The target is a CinA C-terminal domain-containing protein: MLDVPAALIAQMGSVSEEVAGAMATGALGSSNAHVAVSTTGIAGPTGAVPGKPVGTVCFGWANADTVHTERLVFSGDRRAVREQTVIHALQGLLRFIN

The starting nanobody, numbered sequentially like the target, is: QVQLVESGGGLVQAGGSLRLSCAASGSDDDDYLIGWYRQAPGKERELVAAIFDVSITIYADSVKGRFTISRDNAKNTVYLQMNSLKPEDTAVYYCNFLDLYAEYGRFSVKSYWGKGTPVTVSS

Modelled complex:
């Protein structure tokens, strides 16, 4: 993952609110954007780890001043998880930019 | 630089209809999210409706069933059809254009706002 310290990934796992937050803030640092949005998750059918079942997705929304993160567990197959992830990311963006 | 022009606002009696337009120019990307927000006097600005691609639409609960958002990609224009208008819909309506640049696992966003178009719904 671009601009995410390897030590953070090792400590928190790549699917975590901490990593999602770092991904979003890192995207701002590598662009001239006003906001960045990140997702990291387990769409399946495999990849679950203890405490993080298939369907676990973490989000980050960041601007120059703040970062907001969230963790959700979506139901359904890989396609359904991906679709719900996109919709939720966009809904959060619409709230965050306002 | 993206330029946004809102139009279609005005004075209308309760129960009436208006159609707002947001014409966008200056974008060289196809991946964008366009939303309508509104701000009534003394209130915070709130999301009304948004559209991404041709299939993902989002509506505030207060406007569901009365308002319809749509887009014409050939004209780079987004429409808000407002039916069954109520005095509570009185506000300045703002178009918001979010230009999305995707990268692995994330996207960067540039946000642009129109100047607003006033809507007054009289009782």
């Amino acid at each position: 993952m671009l601009d995410v310290p390897a030590a953070l990934i090792a400590q928190m796992g790549s699917v975590s609110e901490e990593v999602a937050g770092a991904m979003a803030t890192g995207a701002l640092g590598s662009s001239n954007a006003h906001v960045a949005v990140s997702t990291t998750g387990i769409a399946g059918p495999t990849g679950a780890v203890p405490g993080k079942p298939v369907g676990t997705v973490c989000f980050g929304w960041a601007n120059a001043d703040t970062v907001h993160t969230e963790r959700l567990v979506f139901s359904g197959d890989r396609r359904a998880v991906r679709e719900q992830t996109v919709i939720h990311a966009l809904q959060g963006l619409l709230r965050f930019i306002n | 630089q993206v330029q946004l022009v809102e139009s279609g606002g005005g004075l209308v009696q309760a129960g009436g209809s208006l159609r707002l337009s947001c014409a966008a120019s200056g974008s060289d990307d196809d991946d964008y999210l366009i939303g309508w927000y509104r701000q009534a006097p003394g209130k915070e600005r709130e999301l009304v409706a948004a559209i991404f691609d041709v299939s993902i639409t989002i509506y505030a609960d207060s406007v569901k069933g009365r308002f319809t958002i749509s887009r014409d990609n050939a004209k780079n224009t987004v429409y808000l059809q407002m039916n069954s208008l109520k005095p509570e819909d009185t506000a300045v309506y703002y178009c918001n254009f979010l230009d999305l640049y995707a990268e692995y696992g994330r996207f960067s966003v540039k946000s642009y706002w129109g100047k607003g178009t006033p809507v007054t719904v009289s009782s």

All structures and effects described here come from computation, not from experiment.

The starting nanobody is our template, the best design so far. The first design puts valine in place of Gly105 and serine in place of Val109, both in CDR3. Gly105 makes a backbone hydrogen bond to target Thr39, while Val109 pairs with the target backbone at His34 and Val35 and rests against Val35 and Leu93. With these replacements, binding would probably be severely compromised. No reliable bound arrangement emerges. Lost glycine flexibility or lost hydrophobic contact could be responsible.

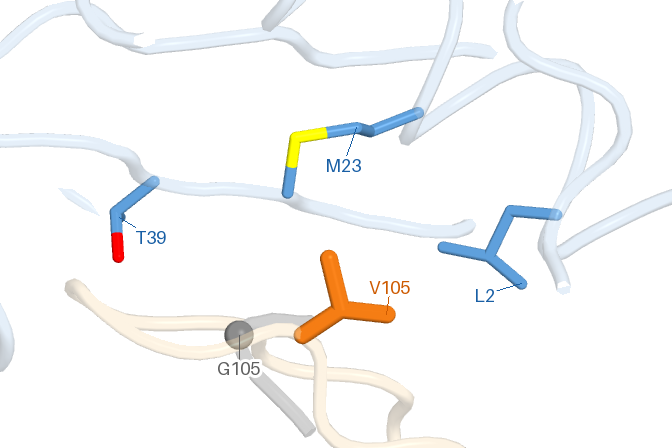
Valine (orange) in place of Gly105 (gray), with target Leu2, Met23 and Thr39 (blue). These views use one predicted model apiece and draw its polar contacts as dashes; the text goes by what most predictions agree on, which may be fewer bonds.

Next come leucine in place of Ala50, a CDR2 residue against target Leu94, and asparagine in place of Ser108, a CDR3 residue hydrogen-bonded to target Ser31. Swapped into the template, the pair is predicted to impair binding greatly. The binder cannot be placed with confidence, so crowding by the larger leucine is only a guess.

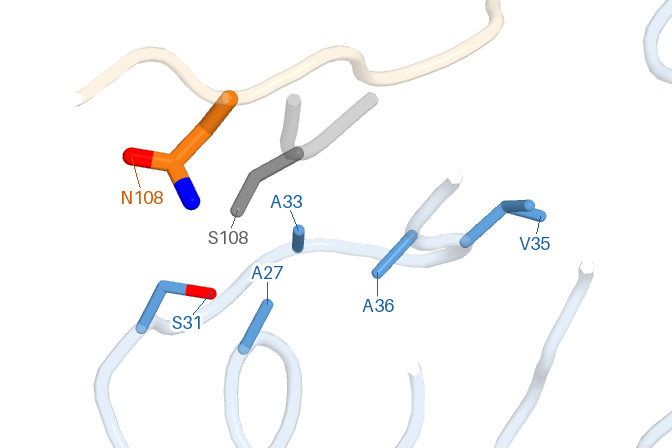
Asparagine in place of Ser108, laid onto the template's pose, with target Ala27, Ser31 and Ala33.

Now take serine in place of Asn96, which grazes target Ile97, and threonine in place of Ser108, the partner of target Ser31. The target is expected to find this design an essentially unchanged partner. Ser96 makes no lasting contact, and Thr108 trades the hydrogen bond for contact with target Ala27 and Ala33. Gains and losses may cancel, and the template stays.

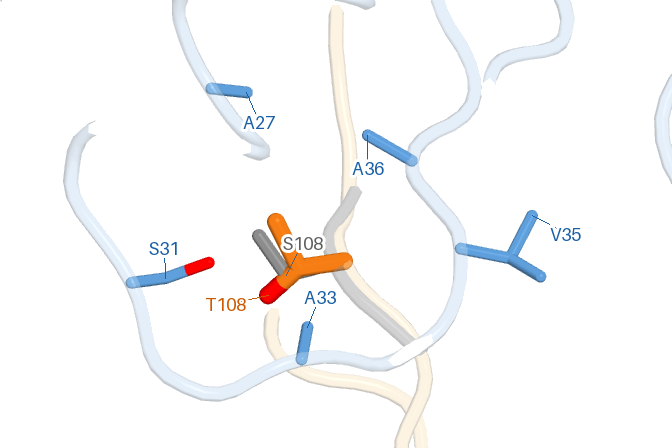
Threonine in place of Ser108, with target Ala27, Ser31 and Ala33.

Another CDR3 design has glutamine in place of Leu98 and threonine in place of Phe107. Leu98 contacts target Leu93 and Ile97, and Phe107 holds target Val37 through both backbone and side chain. If these replacements were made, binding would probably suffer badly. No dependable complex results, plausibly because both positions lose hydrophobic surface.

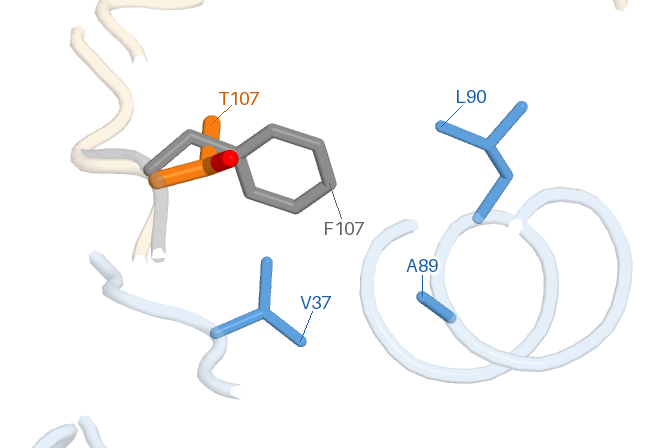
Threonine in place of Phe107, with target Val37, Ala89 and Leu90.

Consider leucine in place of Ile58, which meets target Gln91 from CDR2, with tyrosine in place of Phe107, beside target Val37. In the template, this pair sharply impairs predicted binding. The pose is uncertain. A hydroxyl may be unwelcome in the nonpolar surroundings of position 107, but its effect is not isolated.

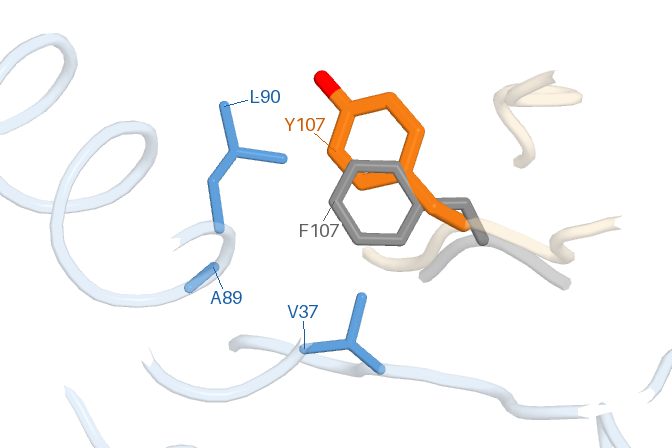
Tyrosine in place of Phe107, with target Val37, Ala89 and Leu90.

Leucine in place of Glu103, which brushes target Ala27 and Ser30, is combined with threonine in place of Ser108, next to target Ser31. The target is expected to find this a far looser partner. No trustworthy pose is available. Since Thr108 is tolerated in an earlier design, suspicion falls on Leu103 or the combination.

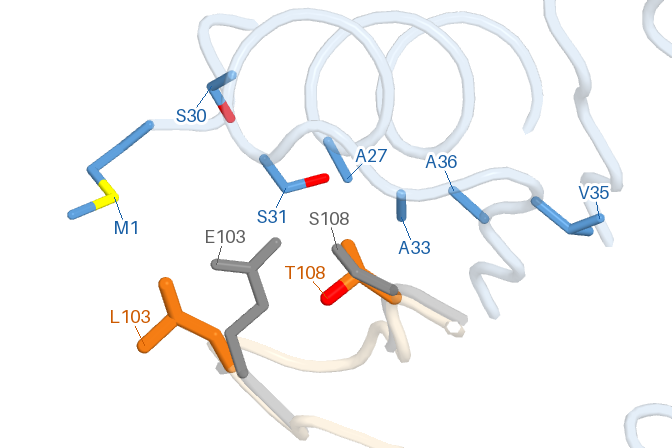
Threonine in place of Ser108 and leucine in place of Glu103, with target Ala27, Ser30 and Ser31.

The next design has only serine in place of Leu100, a CDR3 residue in light contact with target Leu90 and Leu93. Binding would probably be heavily compromised. No convincing complex forms, which such slight contacts hardly explain. Perhaps the leucine supports the shape of the loop.

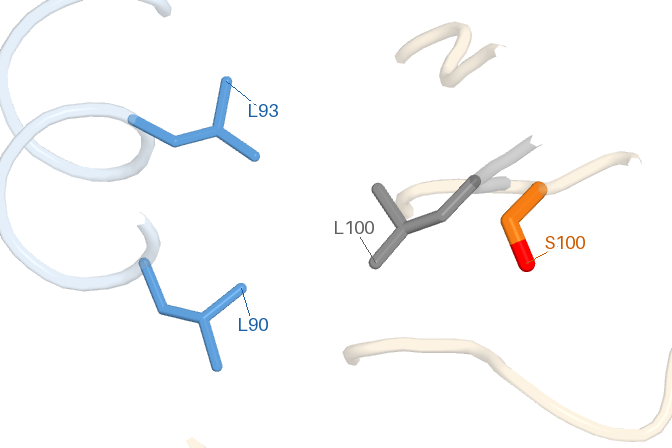
Serine in place of Leu100, laid onto the template's pose, with target Leu90 and Leu93.

In CDR2, tyrosine goes in place of Phe52, which leans on target Leu90. Swapped into the template, it boosts predicted binding and is carried forward. Tyr52 keeps that contact and reaches target Pro5. CDR3 also shifts, gaining target Ala7, Ala10 and Gln11 while its Arg106 lets go of target Leu2 and Asp3, so the benefit may be partly indirect.

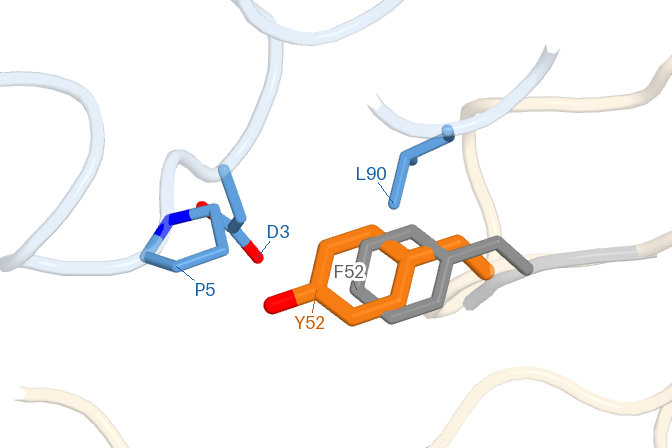
Tyrosine in place of Phe52, with target Asp3, Pro5 and Leu90.

Now leucine goes in place of both Phe107 and Ser108. In this template, Phe107 contacts target Leu8, Val37 and Leu93, while Ser108 only skims the target around Ala27 and Ala33. The target is predicted to find this a tighter partner, and both leucines join the template. Leu107 keeps the backbone bond to target Val37 and meets Val4 and Leu8, while Leu108 covers target Ala27, Ser31 and Ala33. Better filling of this alanine-rich patch is a plausible reason, though neither replacement is tested alone.

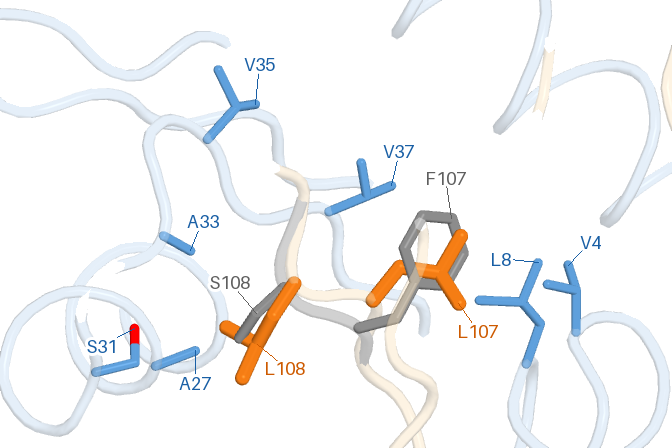
Leucines in place of Phe107 and Ser108, with target Val4, Leu8, Ala27, Ala33 and Val37.

In CDR1, take asparagine in place of Asp31, which just reaches target Val4. If this replacement were made, binding would probably be much the same. Asn31 meets target Met1, a peripheral contact that seems to add little, and it is not kept.

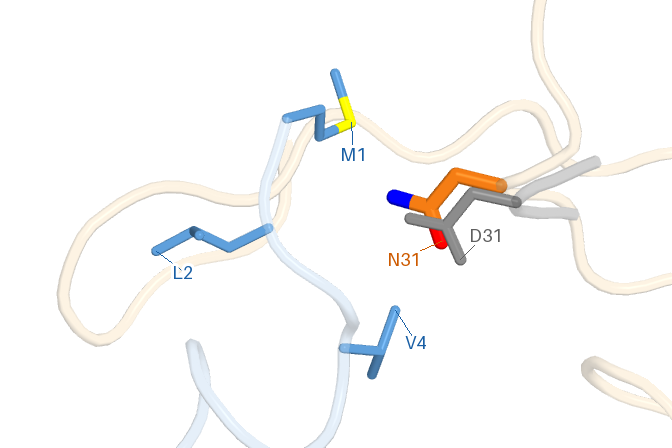
Asparagine in place of Asp31, with target Met1, Leu2 and Val4.

Next are tyrosine in place of Glu103, which now grazes target Leu2 and Ala7, and threonine in place of Arg106, which lies across target Met23 and Ala27. Together they do not appreciably alter predicted binding, and the template stands. Both new residues contact target Ala27, suggesting that neither original charge is essential here.

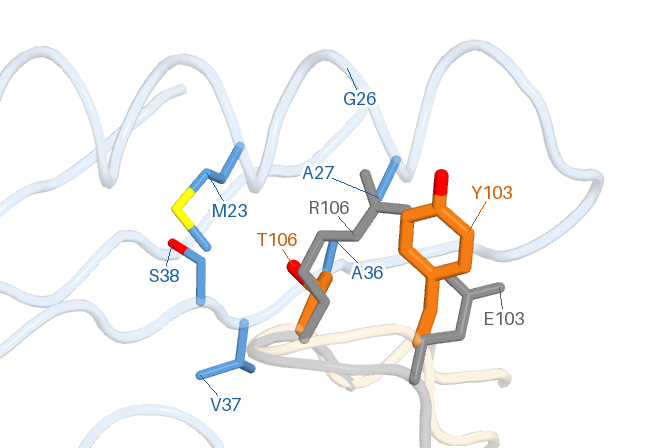
Threonine in place of Arg106 and tyrosine in place of Glu103, with target Met23, Ala27 and Ser38.

Aspartate in place of Leu107, which contacts target Val4 and Leu8, comes with leucine in place of Ser111, whose backbone bonds to target His34. The target is expected to find this a much looser partner. Leu111 adds contact with target His34 and Ile97, but Asp107 retains only the backbone bond to target Val37. A charge among nonpolar neighbors is the likely cost, although Leu111 may contribute.

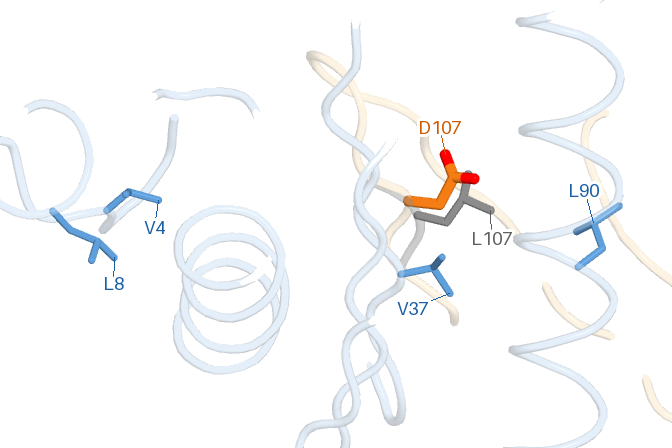
Aspartate in place of Leu107, with target Val4, Leu8 and Val37.

Another design has isoleucine in place of both Leu108 and Val109. The former covers target Ala27, Ser31 and Ala33, and the latter target Val35 and Leu93. With these replacements, binding would probably be compromised. Ile108 loses target Ser31, while Ile109 keeps its backbone bonds and adds target Ala36. Both remain hydrophobic, so side-chain shape may be what matters.

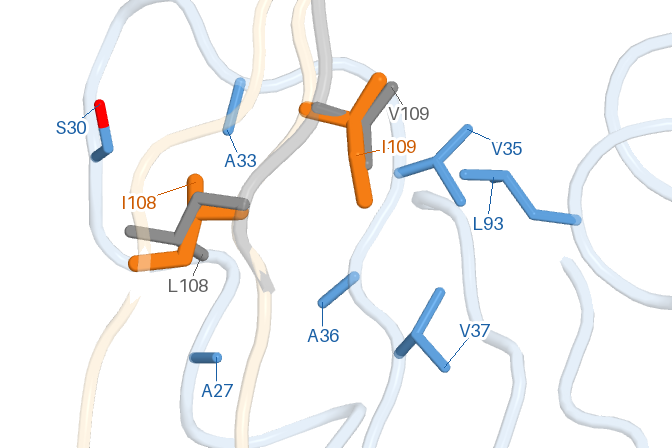
Isoleucines in place of Leu108 and Val109, with target Ala27, Ala33, Val35 and Leu93.

Now take glutamate alone in place of Leu107, the neighbor of target Val4 and Leu8. Swapped into the template, it impairs predicted binding. Glu107 reaches target Pro5, Ala7 and Leu8 and still bonds to Val37, but binder Gly105 loses its backbone bonds to target Ala7 and Thr39. This supports the inference that position 107 prefers a nonpolar side chain.

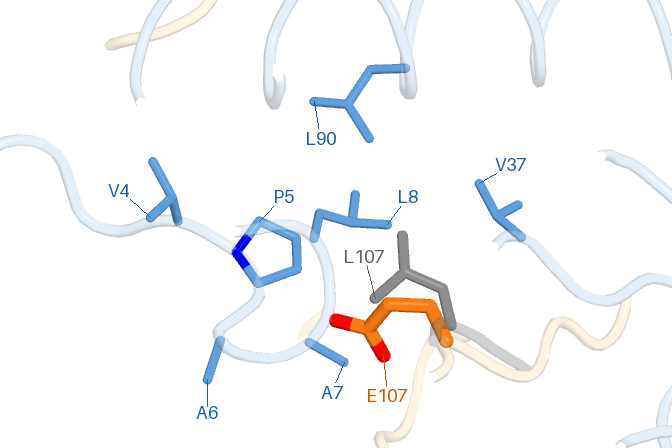
Glutamate in place of Leu107, with target Pro5, Ala7, Leu8 and Val37.

Phenylalanine in place of Ile58, against target Gln91, is paired with valine in place of Arg106, against target Met23 and Ala27. The target is predicted to find this a tighter partner, and it becomes the template. Phe58 spans target Leu90, Gln91 and Leu94, and Val106 adds target Ser38. Binder Ile56 and Tyr104 also gain contacts, although Gly105 loses its backbone bonds. Broader hydrophobic coverage probably helps, but the credit cannot be divided.

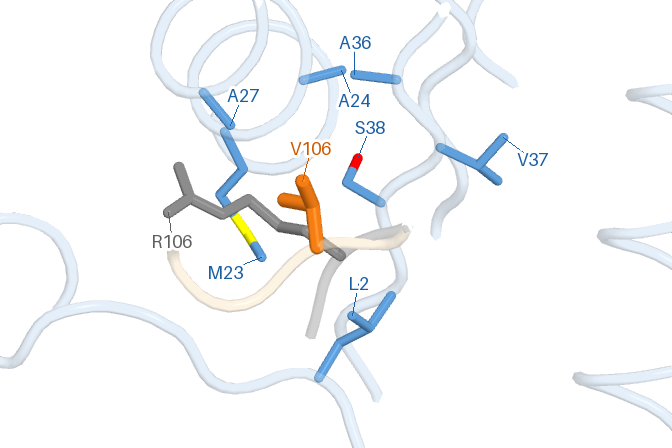
Valine in place of Arg106, with target Met23, Ala27 and Ser38.

Consider methionine in place of Tyr104, a CDR3 residue that rests on target Ala27 and Ser30 and hydrogen-bonds to the latter's backbone. Binding would probably be almost untouched. Met104 keeps only target Ala27, so the hydrogen bond appears dispensable. The template retains tyrosine.

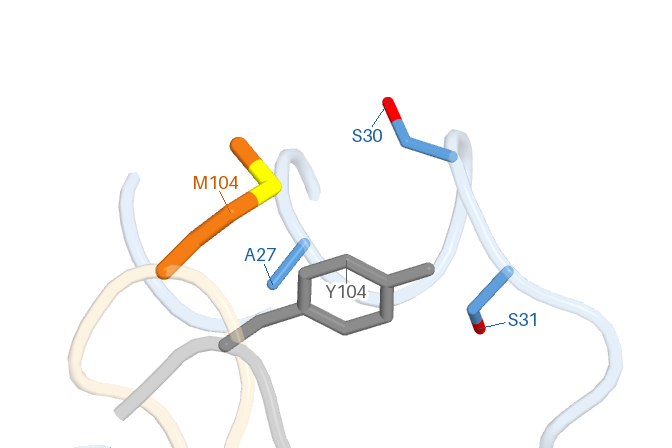
Methionine in place of Tyr104, with target Ala27, Ser30 and Ser31.

Lysine in place of Phe58, which spans target Leu90, Gln91 and Leu94, comes with phenylalanine in place of Tyr104, beside target Ala27 and Ser30. In the template, the pair greatly impairs predicted binding. Lys58 retains only target Leu94, and binder Arg45 loses its bonds to target Asn98. Phe104 keeps its neighbors and adds target Met1, but lacks the hydrogen bond. Since methionine also gives up that bond and is tolerated, lysine on a hydrophobic patch is the likelier cause.

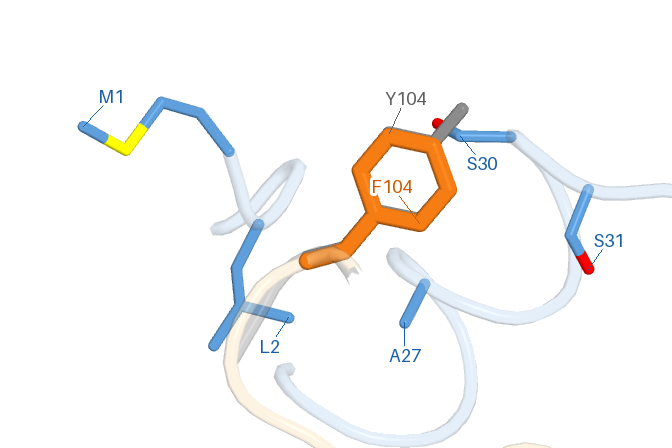
Phenylalanine in place of Tyr104, with target Met1, Ala27 and Ser30.

The best design overall carries Tyr52, Phe58, Val106, Leu107 and Leu108, and is predicted to bind far better than the start: QVQLVESGGGLVQAGGSLRLSCAASGSDDDDYLIGWYRQAPGKERELVAAIYDVSITFYADSVKGRFTISRDNAKNTVYLQMNSLKPEDTAVYYCNFLDLYAEYGVLLVKSYWGKGTPVTVSS

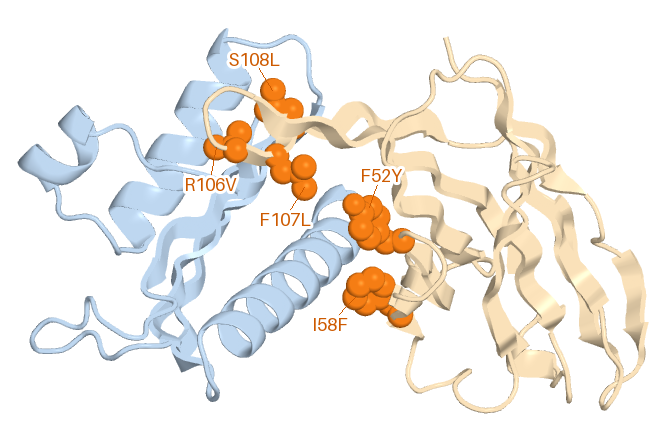
The final complex, with the target pale blue, the binder pale orange and the side chains that differ from the start as orange spheres.

The predictions favor a binder whose CDR3 pairs with the target strand from His34 to Val37, using the backbone of binder positions 107, 109 and 111. Along this stretch they favor nonpolar side chains of the appropriate shape: valine at 106 against target Met23 and Ala27, leucine at 107 against target Val37, leucine at 108 over the alanine patch, and valine at 109 against target Val35 and Leu93.

They also favor covering the target helix around Leu90 and Leu94 with aromatic residues at binder positions 52 and 58. Around these, the best design keeps a small Ala50, hydrophobic Leu33, Leu47, Leu98 and Leu100, and framework hydrogen bonds from Tyr37 and Arg45 to target Leu94 and Asn98. Binder positions 31 and 104 allow some variation. Single replacements argue against serine at 100 and an acidic residue at 107. Paired replacements, less conclusively, argue against lysine at 58, extra bulk at 50, valine at 105 and polar residues at 98 or 109.